Target, a barstar family protein from Brevundimonas sp.: MPLRLEIESGKIDGLEDVHDLVAELPGLPIWFGRNLDALSELAYFVKEPLDIVLINSSALERRLGRRDYKALMSTLEDIRDSPNDDPNWQPVTLTLTPLRR

Starting binder, a nanobody numbered sequentially along its chain: QVQLQESGGGLVQAGGSLRLSCAASGSGFIILSTGWYRQAPGKEREFVATIYSDGETVYADSVKGRFTISRDNAKNTVYLQMNSLKPEDTAVYYCAVFVRSTVGRPRFYRYWGQGTQVTVSS

Predicted starting complex, target first:
């Protein structure tokens, strides 16, 4: 079963909320770091392909502030854009849903 | 490409101390984290400790309070100070470095050292 990390912008008030969501992923070690460098390594720690979904993503900058938003998005985009031939690196997709109607 | 040199392993009596070193060399990358893992005979490799570029450290429960991970940025070297060693700490210890490439793809990669033997006798 593919893993899904849903980042619902309306429920995010800081990077700590993102790290809480990451920590809930099945099979992730309890000691997994709570920082963007650890997040960059996530594909080595999950046991199956990972779908990252940003819901209402156009609101995320307002929720996080510009500095944290840019850091988070840069990290997620780097993961998406950096497929890796190491067999232990799981495939990652990133989907942004800008607005809900 | 990253090259890793581990050192500091050896034989020590229970209750003793050892300091492991992991020196990274090469160019075209930024180190995001450096960690230590260990593998005892017949067991799977297990996490020991990691230090991240922002200074955050994480430890396996079995080593908290006894082991300390630290970094000397000038030397690109990470140390694992192992105190109050127990026979259960006997294993090959591996350095693992997670990097972001500044020059190409793949952008993210984890490199492993060759391993250094730590043996704790009772």
């Amino acid at each position: 079963m593919p893993l899904r990390l849903e980042i619902e912008s309306g429920k995010i008030d800081g990077l700590e909320d993102v790290h809480d969501l990451v920590a809930e992923l099945p099979g992730l070690p309890i000691w997994f770091g709570r920082n963007l460098d650890a997040l960059s390594e996530l594909a080595y720690f999950v046991k199956e392909p990972l779908d990252i979904v940003l819901i209402n993503s156009s609101a995320l900058e307002r929720r996080l502030g510009r500095r944290d938003y840019k850091a988070l998005m840069s990290t997620l985009e780097d993961i998406r854009d950096s497929p890796n031939d190491d067999p232990n690196w799981q495939p990652v997709t990133l989907t942004l849903t800008p607005l809900r109607r | 490409q990253v090259q890793l040199q581990e050192s500091g392993g050896g034989l020590v009596q229970a209750g003793g101390s050892l300091r492991l070193s992991c020196a990274a060399s090469g160019s075209g990358f930024i180190i995001l984290s450096t960690g230590w893992y260990r593998q005892a005979p017949g067991k799977e490799r297990e996490f020991v400790a990691t230090i991240y570029s922002d200074g955050e450290t994480v430890y396996a429960d079995s080593v908290k309070g006894r082991f300390t991970i630290s970094r000397d940025n000038a030397k690109n070297t990470v140390y694992l100070q192992m105190n109050s060693l127990k026979p259960e700490d006997t294993a090959v210890y591996y350095c693992a470095v997670f990097v972001r490439s500044t020059v190409g793809r793949p952008r993210f990669y984890r490199y492993w050292g060759q391993g250094t033997q730590v043996t704790v006798s009772s």

The target site was largely acidic. Its helices contributed Asp37, Ser40, Glu41, Tyr44, Asp78 and Asp81, while its loops contributed Trp31, Gly33 to Asn35, and residues from Ser82 onward. All structures and binding changes here were computed rather than measured. Each variant mutated the incumbent, the best binder up to that point, and was compared with it.

## Variant 1: Tyr52Gln/Ser53Ile

In CDR2, Tyr52 lay against target Gly33, Asn35, Asp37 and Ala38, and Ser53 hydrogen-bonded to target Asp37. Following Tyr52Gln/Ser53Ile, the complex showed severely impaired predicted binding. No reliable pose emerged, and losing either the ring or the hydroxyl could have been responsible. The starting binder remained the incumbent.

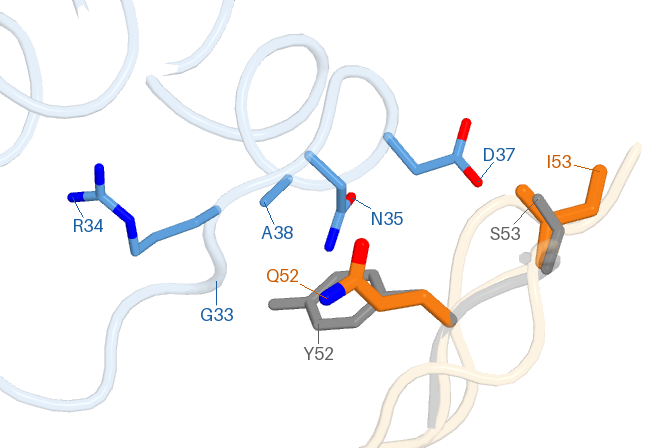
Tyr52Gln/Ser53Ile is overlaid on the earlier pose near target Gly33, Asn35, Asp37 and Ala38, with old side chains gray, new ones orange and target residues blue. Dashes in these pictures mark polar contacts in a single prediction; the description keeps to bonds found in a majority of the models.

## Variant 2: Tyr109Arg

Tyr109, in CDR3, rested on target Asn84 and Asp86. Modeling suggested that, upon Tyr109Arg, the binder gained affinity. The arginine formed a salt bridge with target Asp85, so positive charge probably suited this acidic loop. The mutation was carried forward.

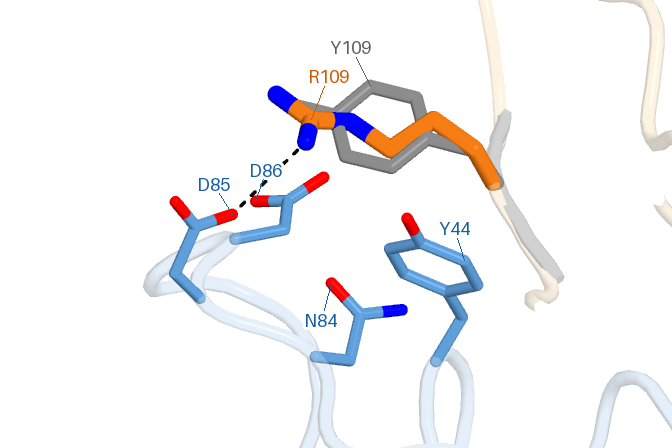
Tyr109Arg is shown with target Tyr44, Asn84, Asp85 and Asp86.

## Variant 3: Asp54Arg/Tyr59Arg

In CDR2, Asp54 grazed target Asn35 and Asp37, and Tyr59 grazed target Trp31. Adding Asp54Arg/Tyr59Arg was predicted to make binding tighter. Neither arginine made more than marginal contact, so the benefit may have come from a better overall charge match with the acidic site. Both joined the incumbent, their separate contributions unknown.

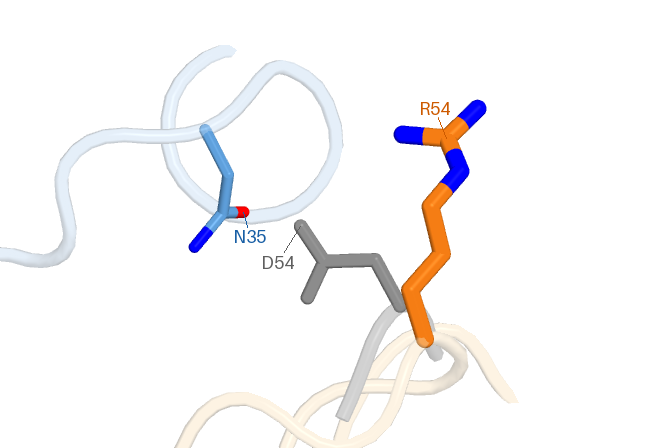
Asp54Arg is shown with target Asn35.

## Variant 4: Ser33Gly/Arg54Lys

Ser33, in CDR1, only brushed target Glu41, as Arg54 did target Asp37. Under Ser33Gly/Arg54Lys, the modeled interaction was disfavored. Lys54 remained peripheral, Gly33 had no stable partner, and binder Tyr52 lost contact with target Gly33. Glycine may have loosened the loop, but neither mutation was isolated. Both were discarded.

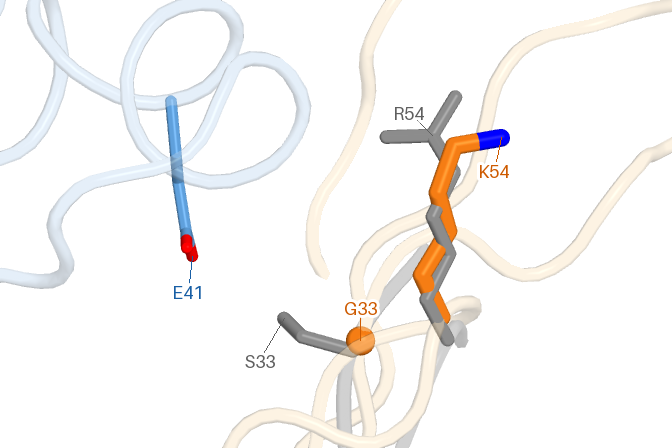
Ser33Gly/Arg54Lys is shown with target Glu41.

## Variant 5: Tyr52Arg

The ring of Tyr52 covered target Gly33, Asn35, Asp37 and Ala38. Following Tyr52Arg, computed binding was greatly impaired, and the incumbent stood. The binder could not be placed with confidence. Even beside an aspartate, positive charge apparently could not replace a flat aromatic surface.

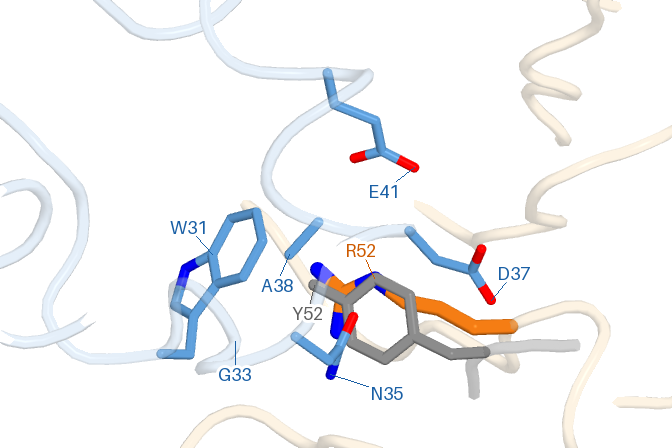
Tyr52Arg is shown with target Trp31, Gly33, Asn35, Asp37, Ala38 and Glu41.

## Variant 6: Leu32Glu/Arg109Lys

Leu32, in CDR1, leaned on target Asp37, and Arg109 paired with target Asp85. Modeling suggested that the binder lost affinity upon Leu32Glu/Arg109Lys. Glu32 brought negative charge close to target Asp37, while Lys109 gave up the salt bridge and only skimmed target Tyr44. Binder Arg110 also lost its bridge to target Glu41. Either mutation could have hurt, and neither was kept.

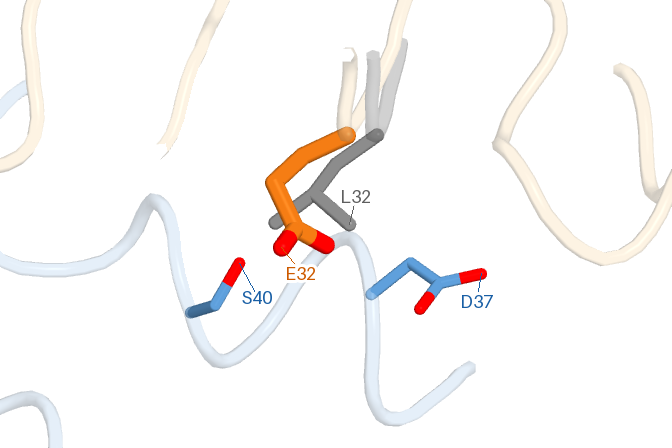
Leu32Glu is shown with target Asp37 and Ser40.

## Variant 7: Tyr52Lys/Arg100Tyr

Tyr52 sat on the target patch around Asn35, and Arg100, in CDR3, formed a salt bridge with target Asp78. Adding Tyr52Lys/Arg100Tyr was expected to make binding much weaker. No dependable pose was found. Removing Tyr52 might have been enough, given variant 5, so little could be inferred about Tyr100. The incumbent was unchanged.

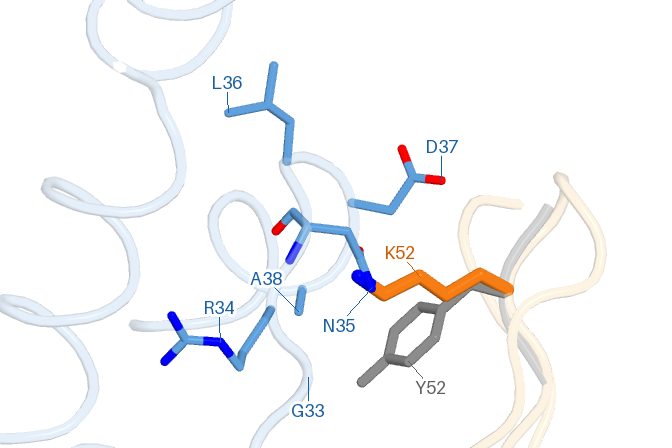
Tyr52Lys is overlaid on the earlier pose near target Gly33 through Ala38.

## Variant 8: Ser33His

Ser33 lay just within reach of target Glu41. Under Ser33His, the interaction was predicted to be disfavored. Histidine did hydrogen-bond to Glu41, but binder Tyr52 lost its packing on target Asp37. The larger side chain may have disturbed neighboring contacts worth more than the new bond. Serine stayed.

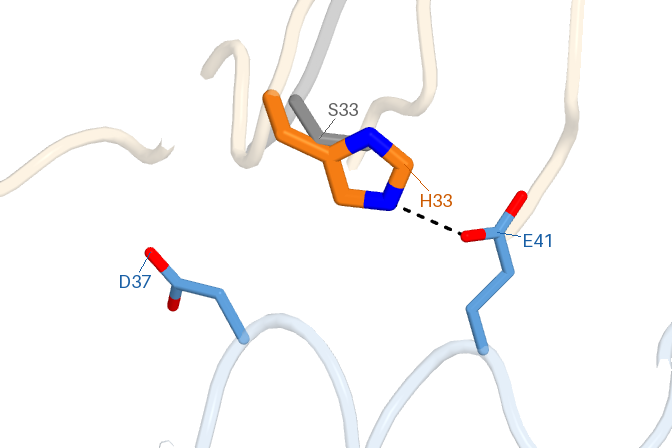
Ser33His is shown with target Asp37 and Glu41.

## Variant 9: Ser33Glu/Phe98Tyr

Ser33 bordered target Glu41, and Phe98, in CDR3, nestled against target Ser40, Glu41, Tyr44 and Trp89. Following Ser33Glu/Phe98Tyr, predicted binding fell sharply and the pair was rejected. The pose was too uncertain to read. Repulsion between Glu33 and target Glu41 was one plausible cause, and burial of the new tyrosine hydroxyl another.

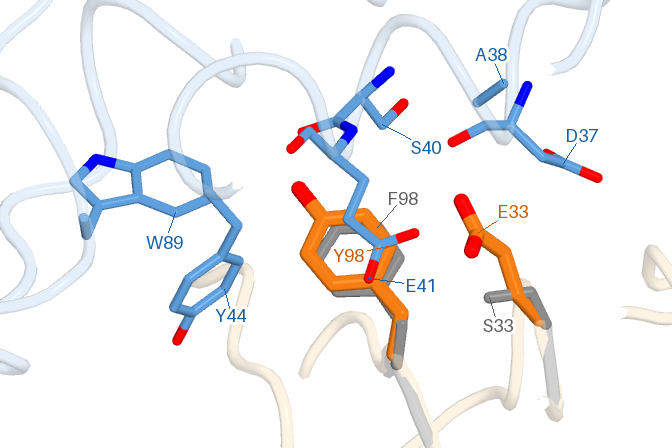
Ser33Glu/Phe98Tyr is overlaid on the earlier pose near target Asp37, Ser40, Glu41, Tyr44 and Trp89.

## Variant 10: Arg100Leu

Arg100 was paired with the carboxylate of target Asp78. Modeling suggested that, upon Arg100Leu, affinity declined. Leucine scarcely reached Asp78, and binder Arg107 slipped off target Ser82. Losing the salt bridge was the likeliest explanation, and the arginine was retained.

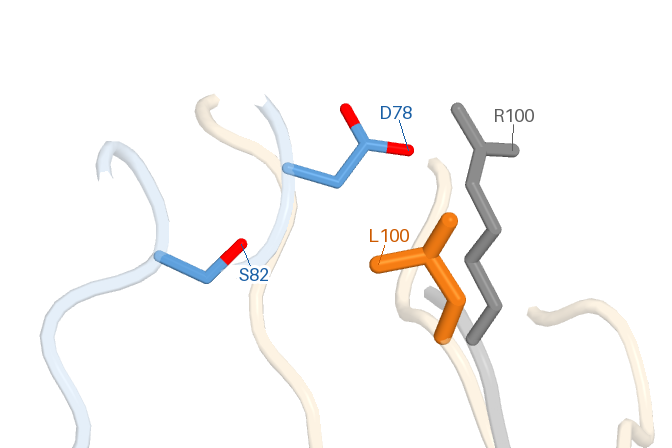
Arg100Leu is shown with target Asp78 and Ser82.

## Variant 11: Leu32Ile/Phe108Trp

Leu32 touched target Asp37. Phe108, in CDR3, sat among target Ser40, Asp78, Ile79 and Trp89, with its backbone hydrogen-bonded to target Asn84. Adding Leu32Ile/Phe108Trp was predicted to make binding far weaker. Both new residues kept the old contacts, and Trp108 also reached target Ser82 and Tyr44. However, binder Arg105, Arg107 and Arg110 lost interactions with target Asp81, Ser82 and Glu41, respectively. The bulky indole may have displaced CDR3, although Ile32 could not be ruled out. Both were dropped.

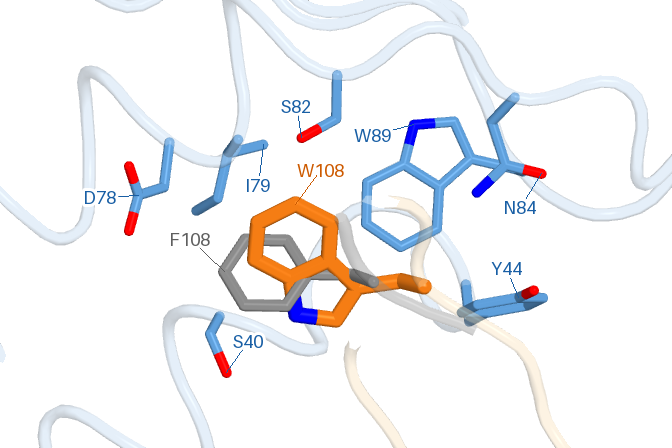
Phe108Trp is shown with target Ser40, Tyr44, Asp78, Ile79, Ser82, Asn84 and Trp89.

## Variant 12: Arg109Tyr

Arg109, introduced in variant 2, formed a salt bridge with target Asp85. Under the Arg109Tyr reversion, the computed interaction was disfavored. Tyrosine made only glancing contact with target Tyr44. Binder Pro106 and Arg107 found new contacts, but these apparently did not make up for the lost charge pair. Arg109 stayed.

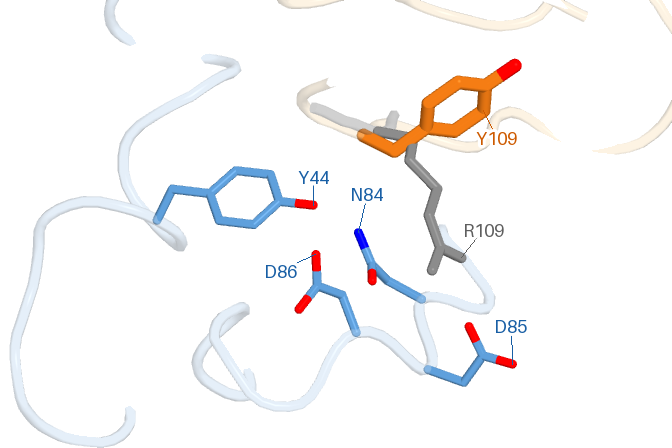
Arg109Tyr is shown with target Tyr44, Asn84, Asp85 and Asp86.

## Variant 13: Tyr52Met

Tyr52 spanned target Gly33, Asn35, Asp37 and Ala38. Following Tyr52Met, modeled binding was heavily impaired, with no trustworthy pose, and tyrosine was kept. Polar, charged and hydrophobic flexible chains had now all fared poorly here, suggesting that this patch needed the ring's broad, rigid shape.

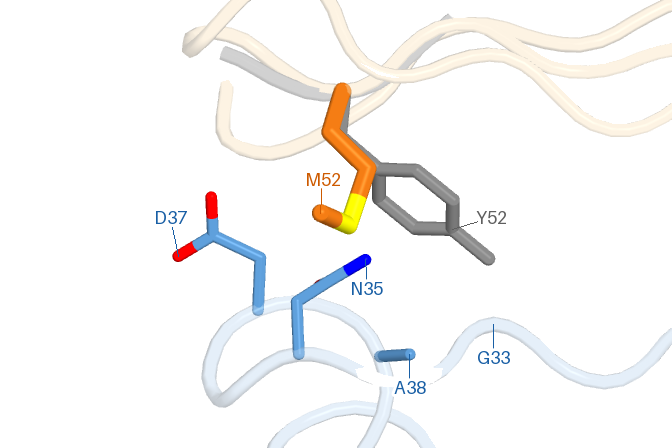
Tyr52Met is overlaid on the earlier pose near target Gly33, Asn35, Asp37 and Ala38.

## Variant 14: Phe98Ile/Phe108Arg

Both CDR3 phenylalanines contacted target Ser40 and Trp89, with Phe98 extending to Glu41 and Tyr44, and Phe108 to Asp78 and Ile79. Modeling suggested that the binder lost much affinity upon Phe98Ile/Phe108Arg. Ile98 met target Glu41, Tyr44 and Phe45, and Arg108 formed a salt bridge with target Asp78. Meanwhile, binder Leu32 and Ser53 let go of target Asp37, and Tyr52 left target Gly33. Replacing both rings may have shifted the whole binder. The incumbent stood.

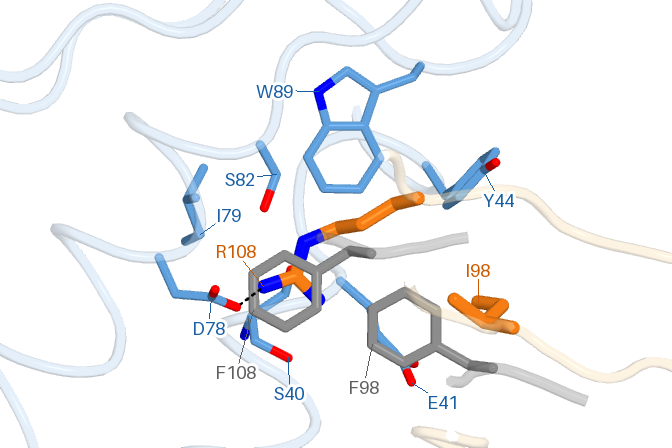
Phe98Ile/Phe108Arg is shown with target Ser40, Glu41, Tyr44, Asp78, Ile79 and Trp89.

## Variant 15: Phe108Arg

Phe108 occupied the pocket lined by target Ser40, Asp78, Ile79 and Trp89. Adding Phe108Arg alone was expected to make binding much weaker. Arginine bonded to target Ser40 and Asp78 but no longer packed against Ile79 or Trp89, and binder Leu32 and Tyr52 lost contacts too. A salt bridge probably could not repay the cost of putting charge in a partly hydrophobic pocket. The mutation was not kept.

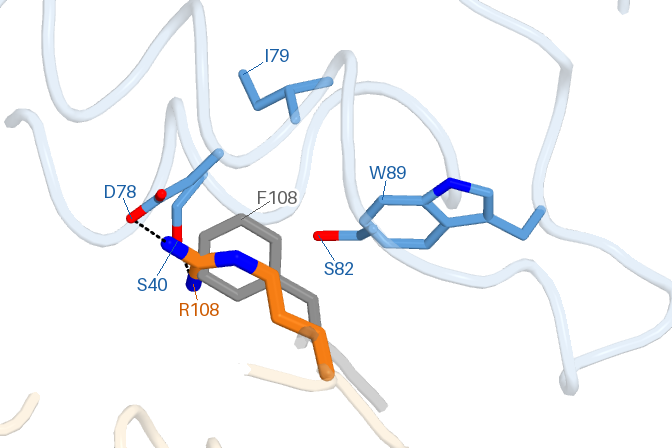
Phe108Arg is shown with target Ser40, Asp78, Ile79, Ser82 and Trp89.

## Variant 16: Phe108Ile

Besides filling that pocket, Phe108 hydrogen-bonded through its backbone to target Asn84. Under Phe108Ile, the predicted interaction was strongly favored. Isoleucine packed against target Ser40 and Asp78, leaving Ile79 and Trp89, and its backbone bonded instead to target Tyr44 and Ser82. Binder Phe98 reached target Phe45, Arg100 added packing on target Asp78, and Ser33 hydrogen-bonded to target Glu41. A compact nonpolar side chain may have let CDR3 settle more snugly. This variant became the incumbent.

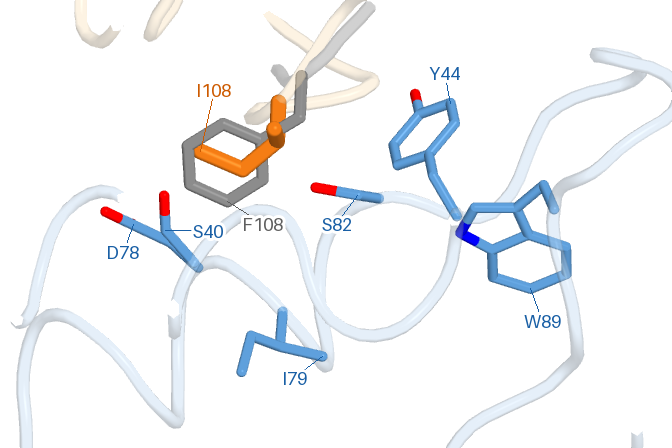
Phe108Ile is shown with target Ser40, Tyr44, Asp78, Ile79, Ser82 and Trp89.

## What the target wants

The best design overall carried Asp54Arg/Tyr59Arg/Phe108Ile/Tyr109Arg. Its interface was modeled with confidence, and its predicted binding was far better than that of the starting binder.

Final sequence: QVQLQESGGGLVQAGGSLRLSCAASGSGFIILSTGWYRQAPGKEREFVATIYSRGETVRADSVKGRFTISRDNAKNTVYLQMNSLKPEDTAVYYCAVFVRSTVGRPRIRRYWGQGTQVTVSS

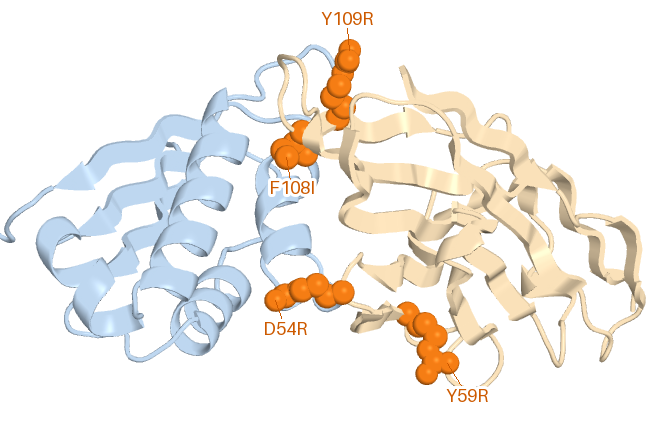
The final complex is shown with the target pale blue, the binder pale orange and the side chains that differ from the start as orange spheres.

The predictions favored a nonpolar core surrounded by positive charge. Binder position 52 needed its tyrosine over target Gly33, Asn35, Asp37 and Ala38, while position 108 did best with compact isoleucine against target Ser40 and Asp78. Phe98 on target Glu41, Tyr44 and Phe45, Leu32 and Ser53 on target Asp37, and Ser33 on target Glu41 supported this core, although of these only Ser33 was mutated alone.

Around the core, arginine was favored at binder position 100, opposite target Asp78, and at 54 and 59 as a pair. It was also favored at 109, though its bridge to target Asp85 was absent from the final model. In that model, binder Arg105 and Arg110 paired with target Asp81 and Asp86.

The predictions argued against flexible replacements for Tyr52 and against arginine at 108. Less certainly, they also disfavored extra bulk at 108 and acidic side chains at 32 or 33. A new hydrogen bond or salt bridge was no guarantee of better predicted binding when established contacts were lost elsewhere.